Researcher: An arginine stands out on one helix of this site, with a phenylalanine beside it and another arginine and a histidine a turn away. It belongs to a DUF2218 domain-containing protein from Qipengyuania citrea, and the binder is an antibody Fv, numbered sequentially along each chain.

The target sequence is: MTVVSQARVPTPHARKYALQLGRHWQHNLAVEESGDMRRITFPRDARGAAWSGDALVTLQPEDGILLCRIEASEPGQLEGLKGAVERHVARFAFREDGLSYDWEDVASGEPGASE

The starting antibody is: VH: EVQLVQSGAEVKKPGASVKVSCKASGYTFLNHDIYWVRQAPGQGLEWIGEIDPDFYLENFNEKFKSRATLTVDTSTSTAYLELSSLRSEDTAVYYCARDFSMSYWGQGTLVTVSS VL: DIQMTQSPSSLSASVGDRVTITCKASQNIDDDLAWFQQKPGKAPKGLIRSASNLLSGVPSRFSGSGSGTDFTLTISSLQPEDFATYYCQQFYSSPFTFGQGTKVEIK

Modelled complex:
């Protein structure tokens, strides 16, 4: 079962942050590239955890927007990765007055998603 | 206030190992990487590596990768550098610093390797 | 690895002089460059990040410029406390290498 969230982060530096984070994480994690898009796989056992599956973080630069999408195996993994994305972007975002993350949890269309 | 306080000076023989600690305070430890840098007597600065305490992700200067280990203990907000198979050219002051901006530095730890 | 080459390796100057130190990267690093000051027996102190952004508490006589491969640190009017060794560092791609340093000495 997959839980998903995404945030559209207004910034003129979206491309720079995506590329910088891709270079930062590629030393330890699988990073897929498509143009300026970076997709990072976070293993289920990262930090000694035992999540039910790996997670994906997609950083997609758009005009004036960094689209951040997280696909996780469990809600706890998802919430942890929201924090990680924000913290890691912040390292490069010293010129900003803070970035606005409006995380919107999105149903994955799971047929078993019921009470 | 942000502080990085390092362990005391060490004297080692060639072939030994050394472990330098860096205790952080005044900020949320998981929010920032710890960088390790050294400076041999009369020489410049050399980046050893970094550790991301959020995901326990290590990244090394290839020169040190086979001999260096970076760890963190989040319960004590402490980072560690361990360097093995010491040689006389490893004699240096070892610094921890916070993030790539490196605006906060530890006081340095002198490691002397002599026969 | 990205090599960072500083010029000059050392210089002698008088109080009040304009001092210029250059740093050249072996490949494009955009503006991912920082400048540090180090006095003997002390940890380095950050001056500038992202080529031109002065860190808090750093005197306005310090300035940085450049992008791509060629970068400059300028001290507009050298003060007695500015006699130190200056380093550049790239943080574009690991390993995050430093220049070899530029020692600024009193004439």
């Amino acid at each position: 079962m997959t839980v998903v969230s995404q945030a559209r982060v207004p910034t003129p530096h979206a491309r720079k942050y995506a590329l910088q984070l891709g270079r930062h994480w590629q030393h330890n994690l699988a990073v897929e590239e498509s143009g300026d898009m970076r997709r990072i796989t976070f293993p289920r056992d990262a930090r000694g955890a035992a999540w039910s599956g790996d997670a994906l973080v997609t950083l997609q630069p758009e005009d004036g927007i960094l689209l951040c999408r997280i696909e996780a195996s469990e809600p706890g993994q998802l919430e942890g990765l929201k924090g990680a994305v924000e913290r890691h972007v912040a390292r490069f975002a010293f010129r900003e007055d803070g970035l606005s993350y409006d995380w919107e949890d999105v149903a994955s269309g799971e047929p078993g998603a019921s009470e | 206030e942000v502080q990085l306080v390092q362990s005391g000076a060490e004297v080692k023989k060639p072939g030994a190992s050394v472990k330098v600690s860096c205790k952080a305070s005044g900020y949320t430890f998981l929010n920032h990487d710890i960088y390790w840098v050294r400076q041999a007597p009369g020489q410049g600065l050399e980046w050893i590596g970094e550790i991301d305490p959020d995901f326990y992700l290590e990244n090394f200067n290839e020169k040190f990768k086979s001999r260096a280990t970076l760890t963190v203990d989040t319960s004590t907000s402490t980072a560690y550098l361990e360097l093995s198979s010491l040689r006389s050219e490893d004699t240096a002051v070892y610094y921890c610093a916070r993030d790539f901006s490196m605006s906060y530095w530890g006081q340095g730890t002198l490691v002397t390797v002599s026969s | 690895d990205i090599q960072m080459t500083q010029s000059p390796s050392s210089l002698s100057a008088s109080v009040g002089d304009r001092v210029t130190i250059t740093c050249k990267a072996s490949q494009n690093i955009d503006d991912d460059l920082a400048w540090f000051q180090q006095k003997p027996g002390k940890a380095p102190k950050g001056l500038i990040r992202s080529a031109s952004n002065l860190l808090s508490g750093v005197p306005s006589r310090f300035s940085g410029s450049g992008s791509g491969t060629d970068f400059t640190l300028t001290i507009s009017s050298l003060q007695p406390e500015d006699f130190a060794t200056y380093y550049c560092q790239q943080f574009y791609s690991s390993p995050f290498t430093f220049g070899q340093g530029t020692k600024v000495e009193i004439k």

Modeller: That is target Arg91, on a surface rich in basic residues. The structures and binding changes here all come from computation, and none is an observation. Each variant is compared with the reference, the best design so far.

Researcher: With heavy Asp54Leu, in CDR-H2, does the antibody become less sticky toward the target?

Modeller: Yes, far less sticky in the prediction. Asp54 forms salt bridges with target Arg47 and Arg87, and its backbone hydrogen-bonds to Arg47. The variant has no reliable bound structure. Leucine is similar in size but uncharged, so it probably leaves those arginines without a partner.

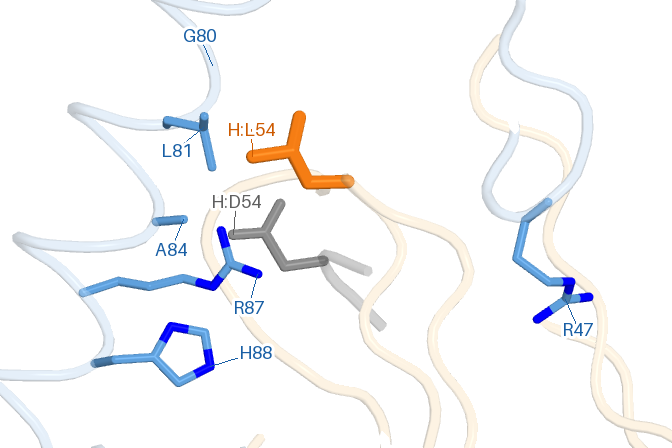
Heavy Asp54Leu near target Arg47, Arg87 and His88, with the old side chain gray, the new one orange and target residues blue. Throughout, dashed lines are the polar contacts of just the one model drawn; the text goes by what most predictions agree on, which may be fewer bonds.

Researcher: Is heavy Asp52Gln, in the same loop, bad news for binding?

Modeller: Yes, predicted binding suffers badly. Asp52 hydrogen-bonds to target His88 and pairs with the charge of Arg91. With glutamine, the complex cannot be modelled with confidence. An amide can still hydrogen-bond, which suggests that the charge, the shorter reach or both matter here.

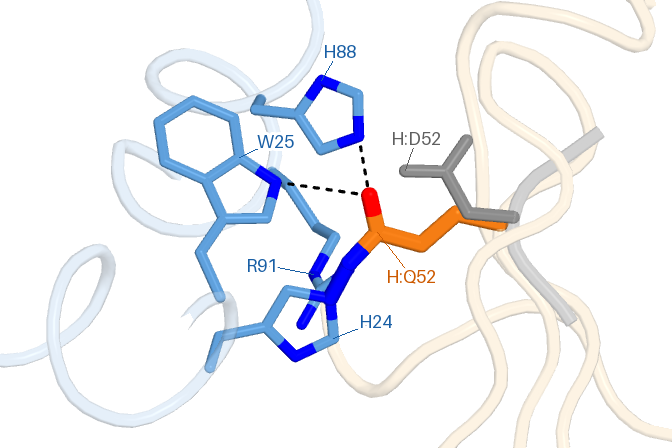
Heavy Asp52Gln with target His24, Trp25, His88 and Arg91.

Researcher: True or false: light Asp32Asn, in CDR-L1, binds about as well as the reference?

Modeller: True, the predictions are about equal. Asparagine keeps the hydrogen bond to target Gln20 but gives up the salt bridges to Lys16 and Arg23. Those charge pairs appear dispensable, perhaps because water competes for them.

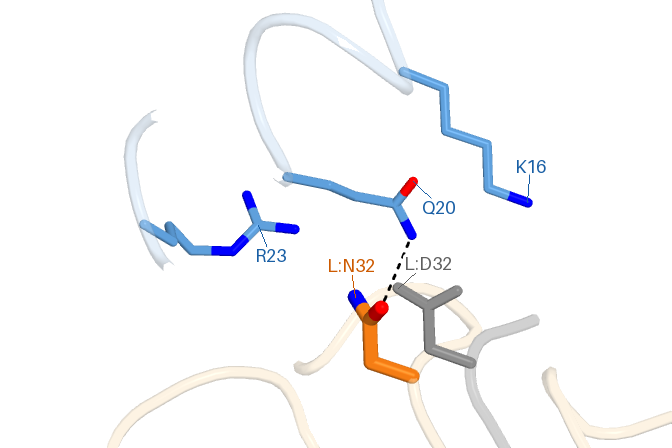
Light Asp32Asn with target Lys16, Gln20 and Arg23.

Researcher: Should I worry that heavy Leu57Pro + light Ser50Arg might wreck binding?

Modeller: Yes, binding is predicted to worsen sharply. Leu57 in CDR-H2 rests against target Asn28 and Leu29, and Ser50 in CDR-L2 against Phe94. The variant finds no convincing placement. Proline could distort its loop, and arginine brings bulk and positive charge near target Lys16 and Arg95. Either could be responsible.

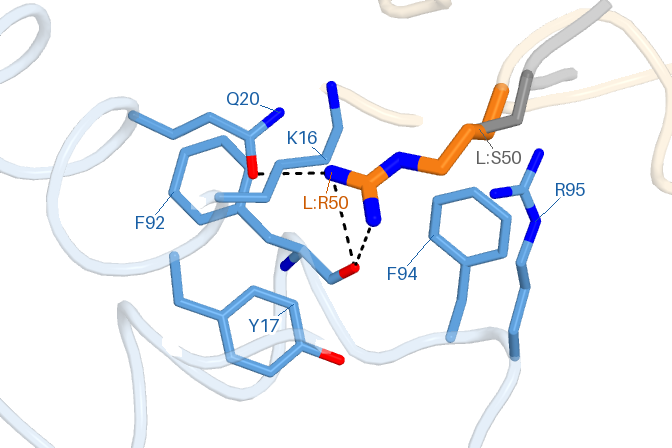
Light Ser50Arg with target Lys16, Phe94 and Arg95.

Researcher: Does heavy Asp99Tyr, in CDR-H3, loosen the antibody's grip?

Modeller: No, the modelled grip is about the same. Aspartate only grazes target Arg91, and tyrosine only grazes His24. Neither engages the target much, which may be why such different side chains serve equally.

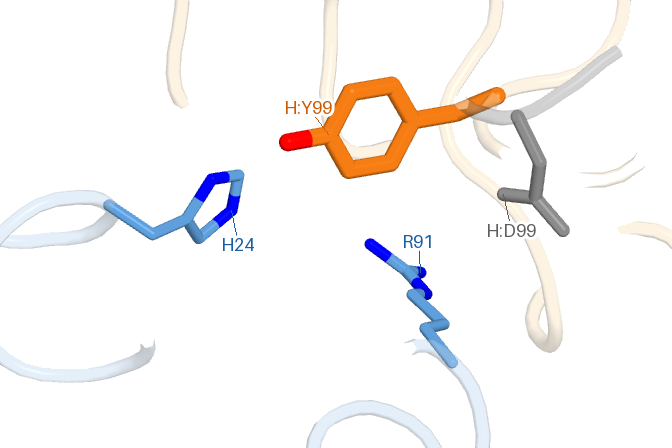
Heavy Asp99Tyr with target His24 and Arg91.

Researcher: Is heavy Tyr56Arg + light Asp32Pro bad news?

Modeller: Yes, a large loss of binding is predicted, with no dependable bound arrangement. Tyr56 in CDR-H2 brushes target Arg47, so an arginine there could be repelled. Light Asp32 contacts target Lys16, Gln20 and Arg23, but asparagine shows that its charge can go. If proline does harm, a lost Gln20 contact or a strained backbone is likelier. The pair leaves the cause open.

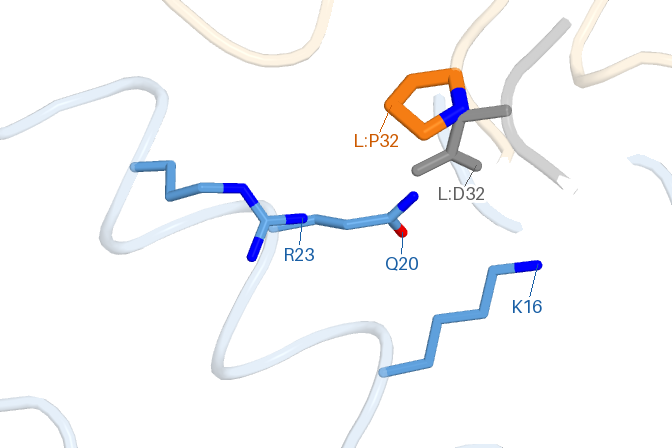
Light Asp32Pro with target Lys16, Gln20 and Arg23.

Researcher: My claim is that heavy Asp99Ala + light Tyr92Phe matches the reference. True or false?

Modeller: True, computed binding is about level. Alanine drops the faint contact with target Arg91. In CDR-L3, phenylalanine lies against target Arg23 and keeps the backbone hydrogen bond to it, just as tyrosine does, so the hydroxyl seems unnecessary.

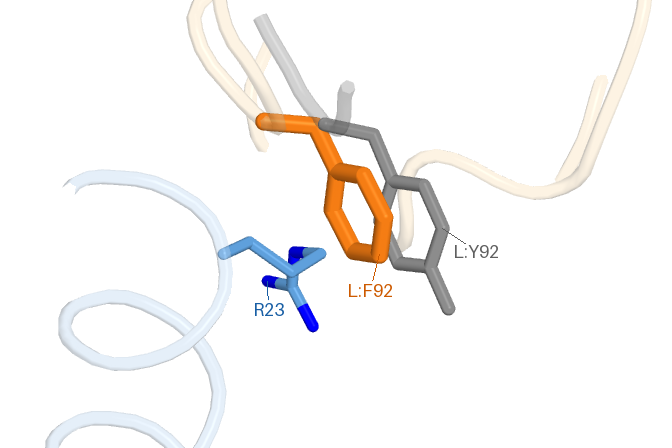
Light Tyr92Phe with target Arg23.

Researcher: I'm worried about light Asp30Ala, in CDR-L1. Should I be?

Modeller: No, it is predicted to leave binding alone. Asp30 has only a glancing contact with target Lys16, and alanine makes no lasting contact. Heavy Phe100 also stops packing against target Arg91, at no evident cost.

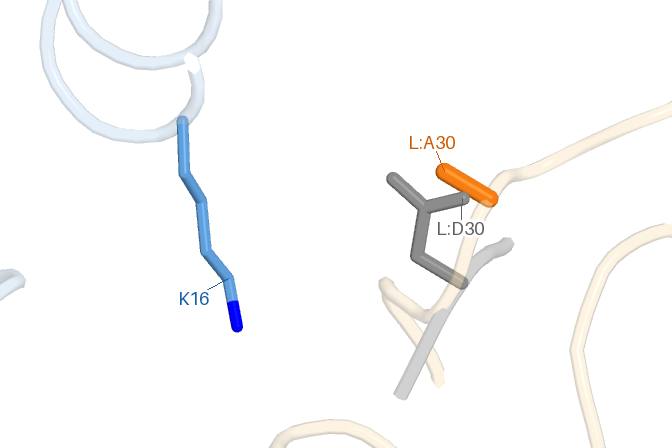
Light Asp30Ala with target Lys16.

Researcher: With heavy Leu30Ile + light Tyr92Asp, is the antibody less sticky?

Modeller: No, it is expected to be equally sticky. In CDR-H1, leucine skims target Arg87, while isoleucine skims Arg87 and Arg91. Light Asp92 keeps the backbone hydrogen bond to target Arg23 and trades ring packing for a salt bridge. Heavy Phe100 again loses touch with Arg91. Gains and losses may simply cancel.

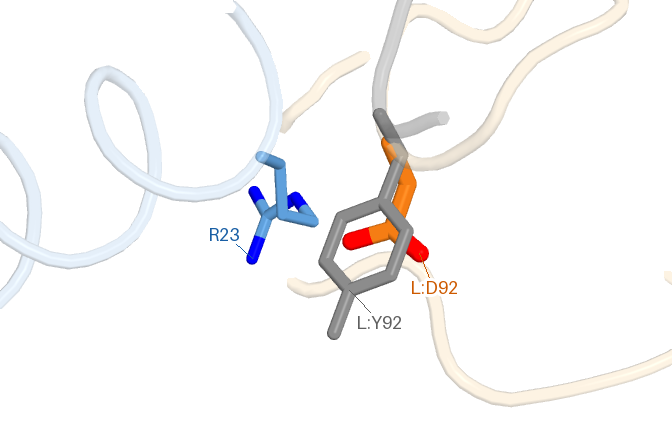
Light Tyr92Asp with target Arg23.

Researcher: Does light Asp31Ile + light Ser50Gly spell trouble for binding?

Modeller: No, the prediction is neutral. Asp31 in CDR-L1 forms salt bridges with target Lys16 and Arg95, whereas isoleucine just leans on Arg95. Glycine loses most of serine's contact with target Phe94. Meanwhile light Asp30 picks up a salt bridge to Lys16, so a neighbouring acid may be compensating.

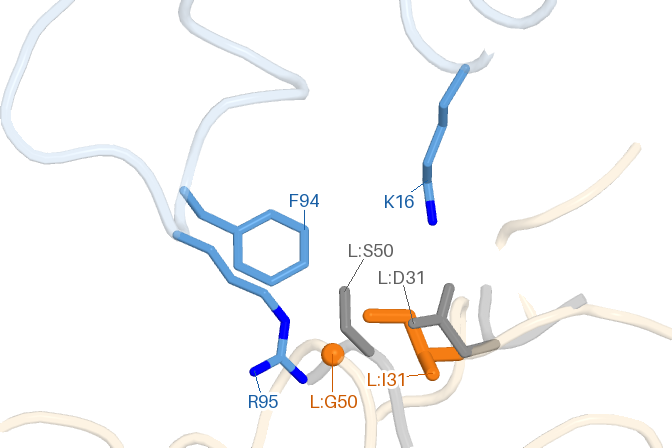
Light Asp31Ile + light Ser50Gly with target Lys16, Phe94 and Arg95.

Researcher: Light Asp32Tyr and the reference bind about equally: true or false?

Modeller: True, as modelled. Tyrosine packs against target Gln20 in place of aspartate's hydrogen bond to it and salt bridges to Lys16 and Arg23. The backbone of light Phe91 gains a hydrogen bond to Gln20. Position 32 apparently accepts varied side chains that stay in touch with that glutamine.

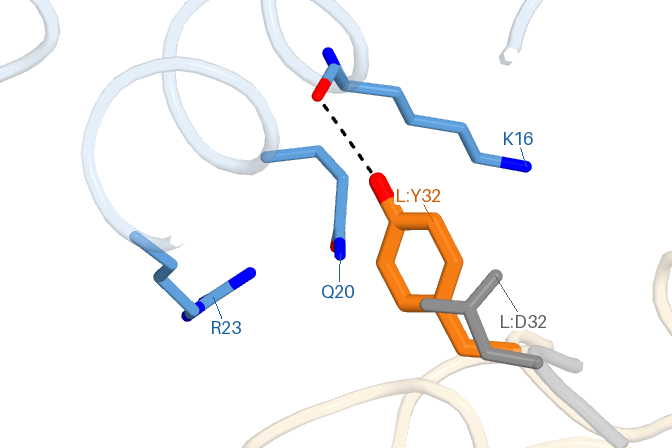
Light Asp32Tyr with target Lys16, Gln20 and Arg23.

Researcher: Is there reason to fear heavy Asp52Arg + light Asp31Gln?

Modeller: Yes, predicted binding falls steeply, and no trustworthy complex emerges. Arginine puts a long, positive side chain where Asp52 meets target His88 and Arg91. Glutamine removes the charge that light Asp31 offers target Lys16 and Arg95. I suspect position 52, since Asp52Gln alone is so damaging and position 31 tolerates isoleucine in another pair, but this variant cannot separate them.

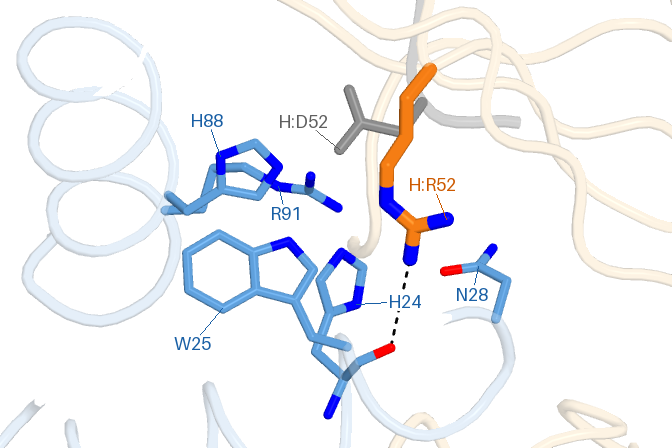
Heavy Asp52Arg with target His24, His88 and Arg91.

Researcher: Does heavy Phe55Asn, in CDR-H2, make the antibody less sticky?

Modeller: Yes, much less, by prediction. The ring of Phe55 nestles among target Phe42, Arg47, Leu81, Ala84 and His88. With asparagine, the binding geometry is uncertain. A small polar amide is presumably a poor filler for that largely hydrophobic pocket.

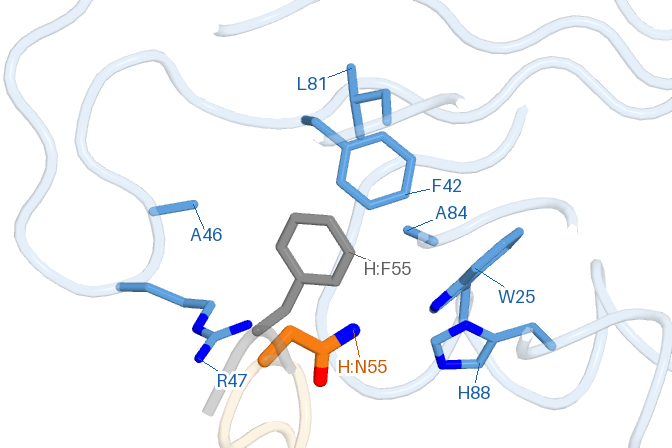
Heavy Phe55Asn with target Phe42, Arg47, Leu81, Ala84 and His88.

Researcher: Is light Ser93Asp, in CDR-L3, bad news for binding?

Modeller: No, good news: predicted binding rises, and this variant becomes the reference. Serine has no consistent contact with the target, while aspartate hydrogen-bonds to target His27. Light Ser94 now packs against that histidine too. The carboxylate seems to put an idle position to work, and its charge may suit nearby target Arg23.

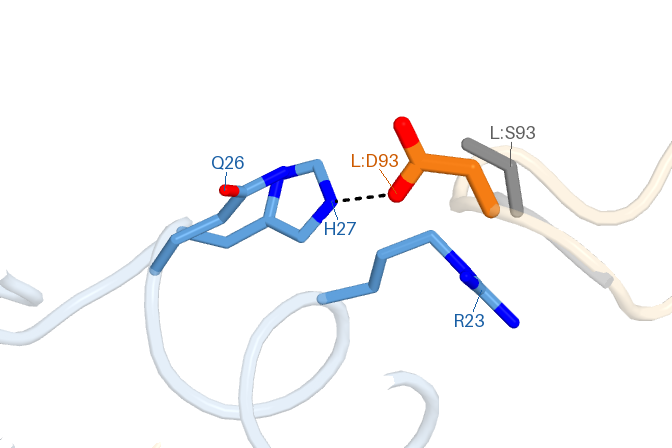
Light Ser93Asp with target Arg23, Gln26 and His27.

Researcher: True or false: light Tyr92Gln + light Ser94Asn binds about as well as this reference?

Modeller: False, it is predicted to bind worse. Glutamine still lies against target Arg23, but the backbone hydrogen bond is gone. Asparagine packs against target His27 as serine does. The lost bond is a plausible cause, though neither substitution is seen alone.

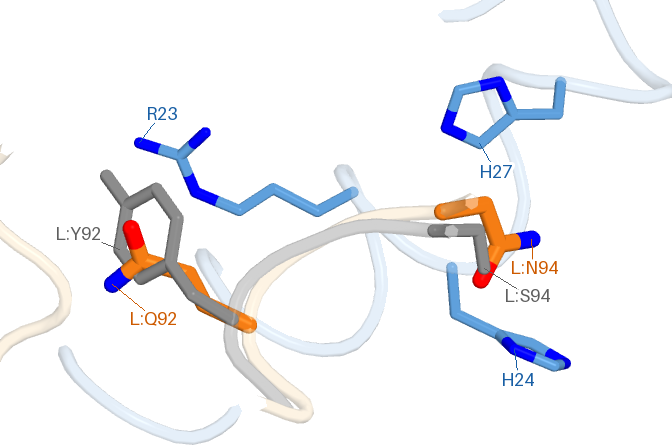
Light Tyr92Gln + light Ser94Asn with target Arg23, His24 and His27.

Researcher: Should I worry about heavy Leu30Ile + heavy Glu58Pro?

Modeller: No, the pair is predicted to enhance binding, and it joins light Ser93Asp in the reference. Isoleucine keeps the backbone hydrogen bond that Leu30 now makes to target Arg91 and adds packing against Arg87. Proline retains the backbone hydrogen bond to target Asn28 and might stiffen CDR-H2 in a useful shape. Light Ser94 switches from packing against target His27 to hydrogen-bonding with it. Leu30Ile also appears in an earlier neutral pair, so neither substitution can take sole credit.

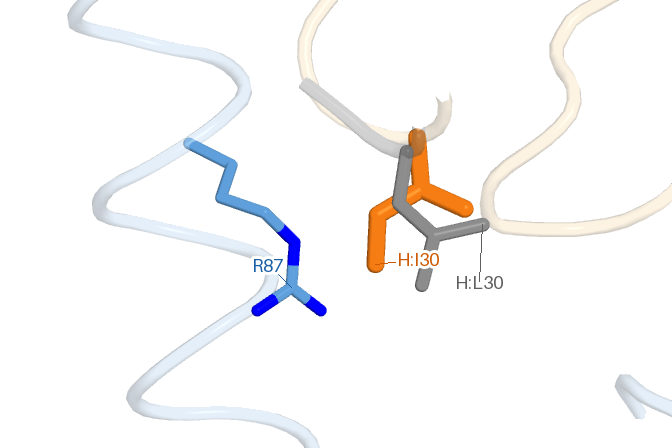
Heavy Leu30Ile with target Arg87.

Researcher: With heavy Leu57Trp + light Tyr92Asp, does the antibody lose stickiness?

Modeller: Yes, its modelled binding is weaker. Tryptophan covers target Asn28 and Leu29 as leucine does, and heavy Phe55 gains contact with Ala46. Light Asp92 keeps the backbone bond to target Arg23 and swaps packing for a salt bridge, but light Asp32 loses its own bridge to Arg23, and light Asp93 its bond to His27. Tyr92Asp is tolerated in a pair made before Asp93 is present, so adjacent acids may be interfering. The bulk of tryptophan could also contribute.

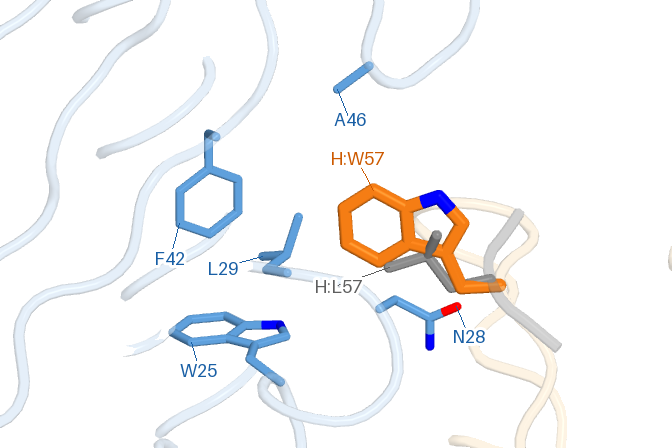
Heavy Leu57Trp with target Trp25, Asn28, Leu29 and Phe42.

Researcher: Which design comes out best overall?

Modeller: The one carrying heavy Leu30Ile + heavy Glu58Pro + light Ser93Asp. It is predicted to bind far better than the start, with moderate confidence in the interface.

Its sequence is: VH: EVQLVQSGAEVKKPGASVKVSCKASGYTFINHDIYWVRQAPGQGLEWIGEIDPDFYLPNFNEKFKSRATLTVDTSTSTAYLELSSLRSEDTAVYYCARDFSMSYWGQGTLVTVSS VL: DIQMTQSPSSLSASVGDRVTITCKASQNIDDDLAWFQQKPGKAPKGLIRSASNLLSGVPSRFSGSGSGTDFTLTISSLQPEDFATYYCQQFYDSPFTFGQGTKVEIK

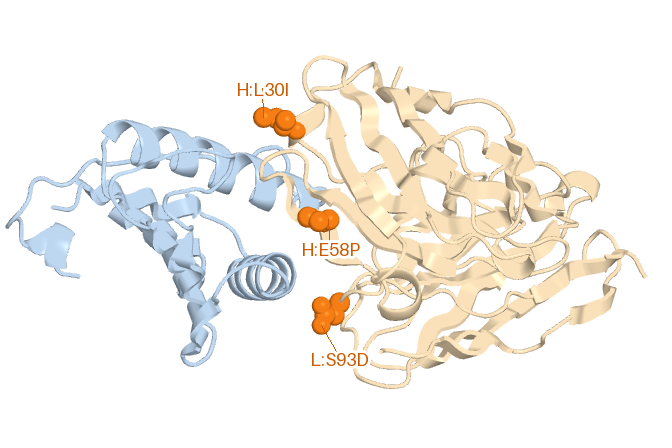
The final complex, with the target pale blue, the antibody pale orange and the side chains that differ from the start as orange spheres.

Researcher: What does this target want from a binder?

Modeller: The predictions favor a CDR-H2 with short acids at heavy 52 and 54, facing target Arg91, His88, Arg47 and Arg87, and a large hydrophobic ring at heavy 55, in the pocket by Phe42 and Ala84. They also favor aspartate at light 93 for target His27, and isoleucine at heavy 30 together with proline at heavy 58. An aromatic at light 92, with its backbone bonded to target Arg23, is the safer choice there.

Heavy 99 and light 30 to 32 are more forgiving, so a salt bridge alone does not mark a position as essential. The predictions argue against neutralizing heavy 52 or 54, or making heavy 55 small and polar. More tentatively, since the evidence comes from pairs, they discourage new arginines facing this basic surface, proline at heavy 57 or light 32, and a second acid beside light Asp93.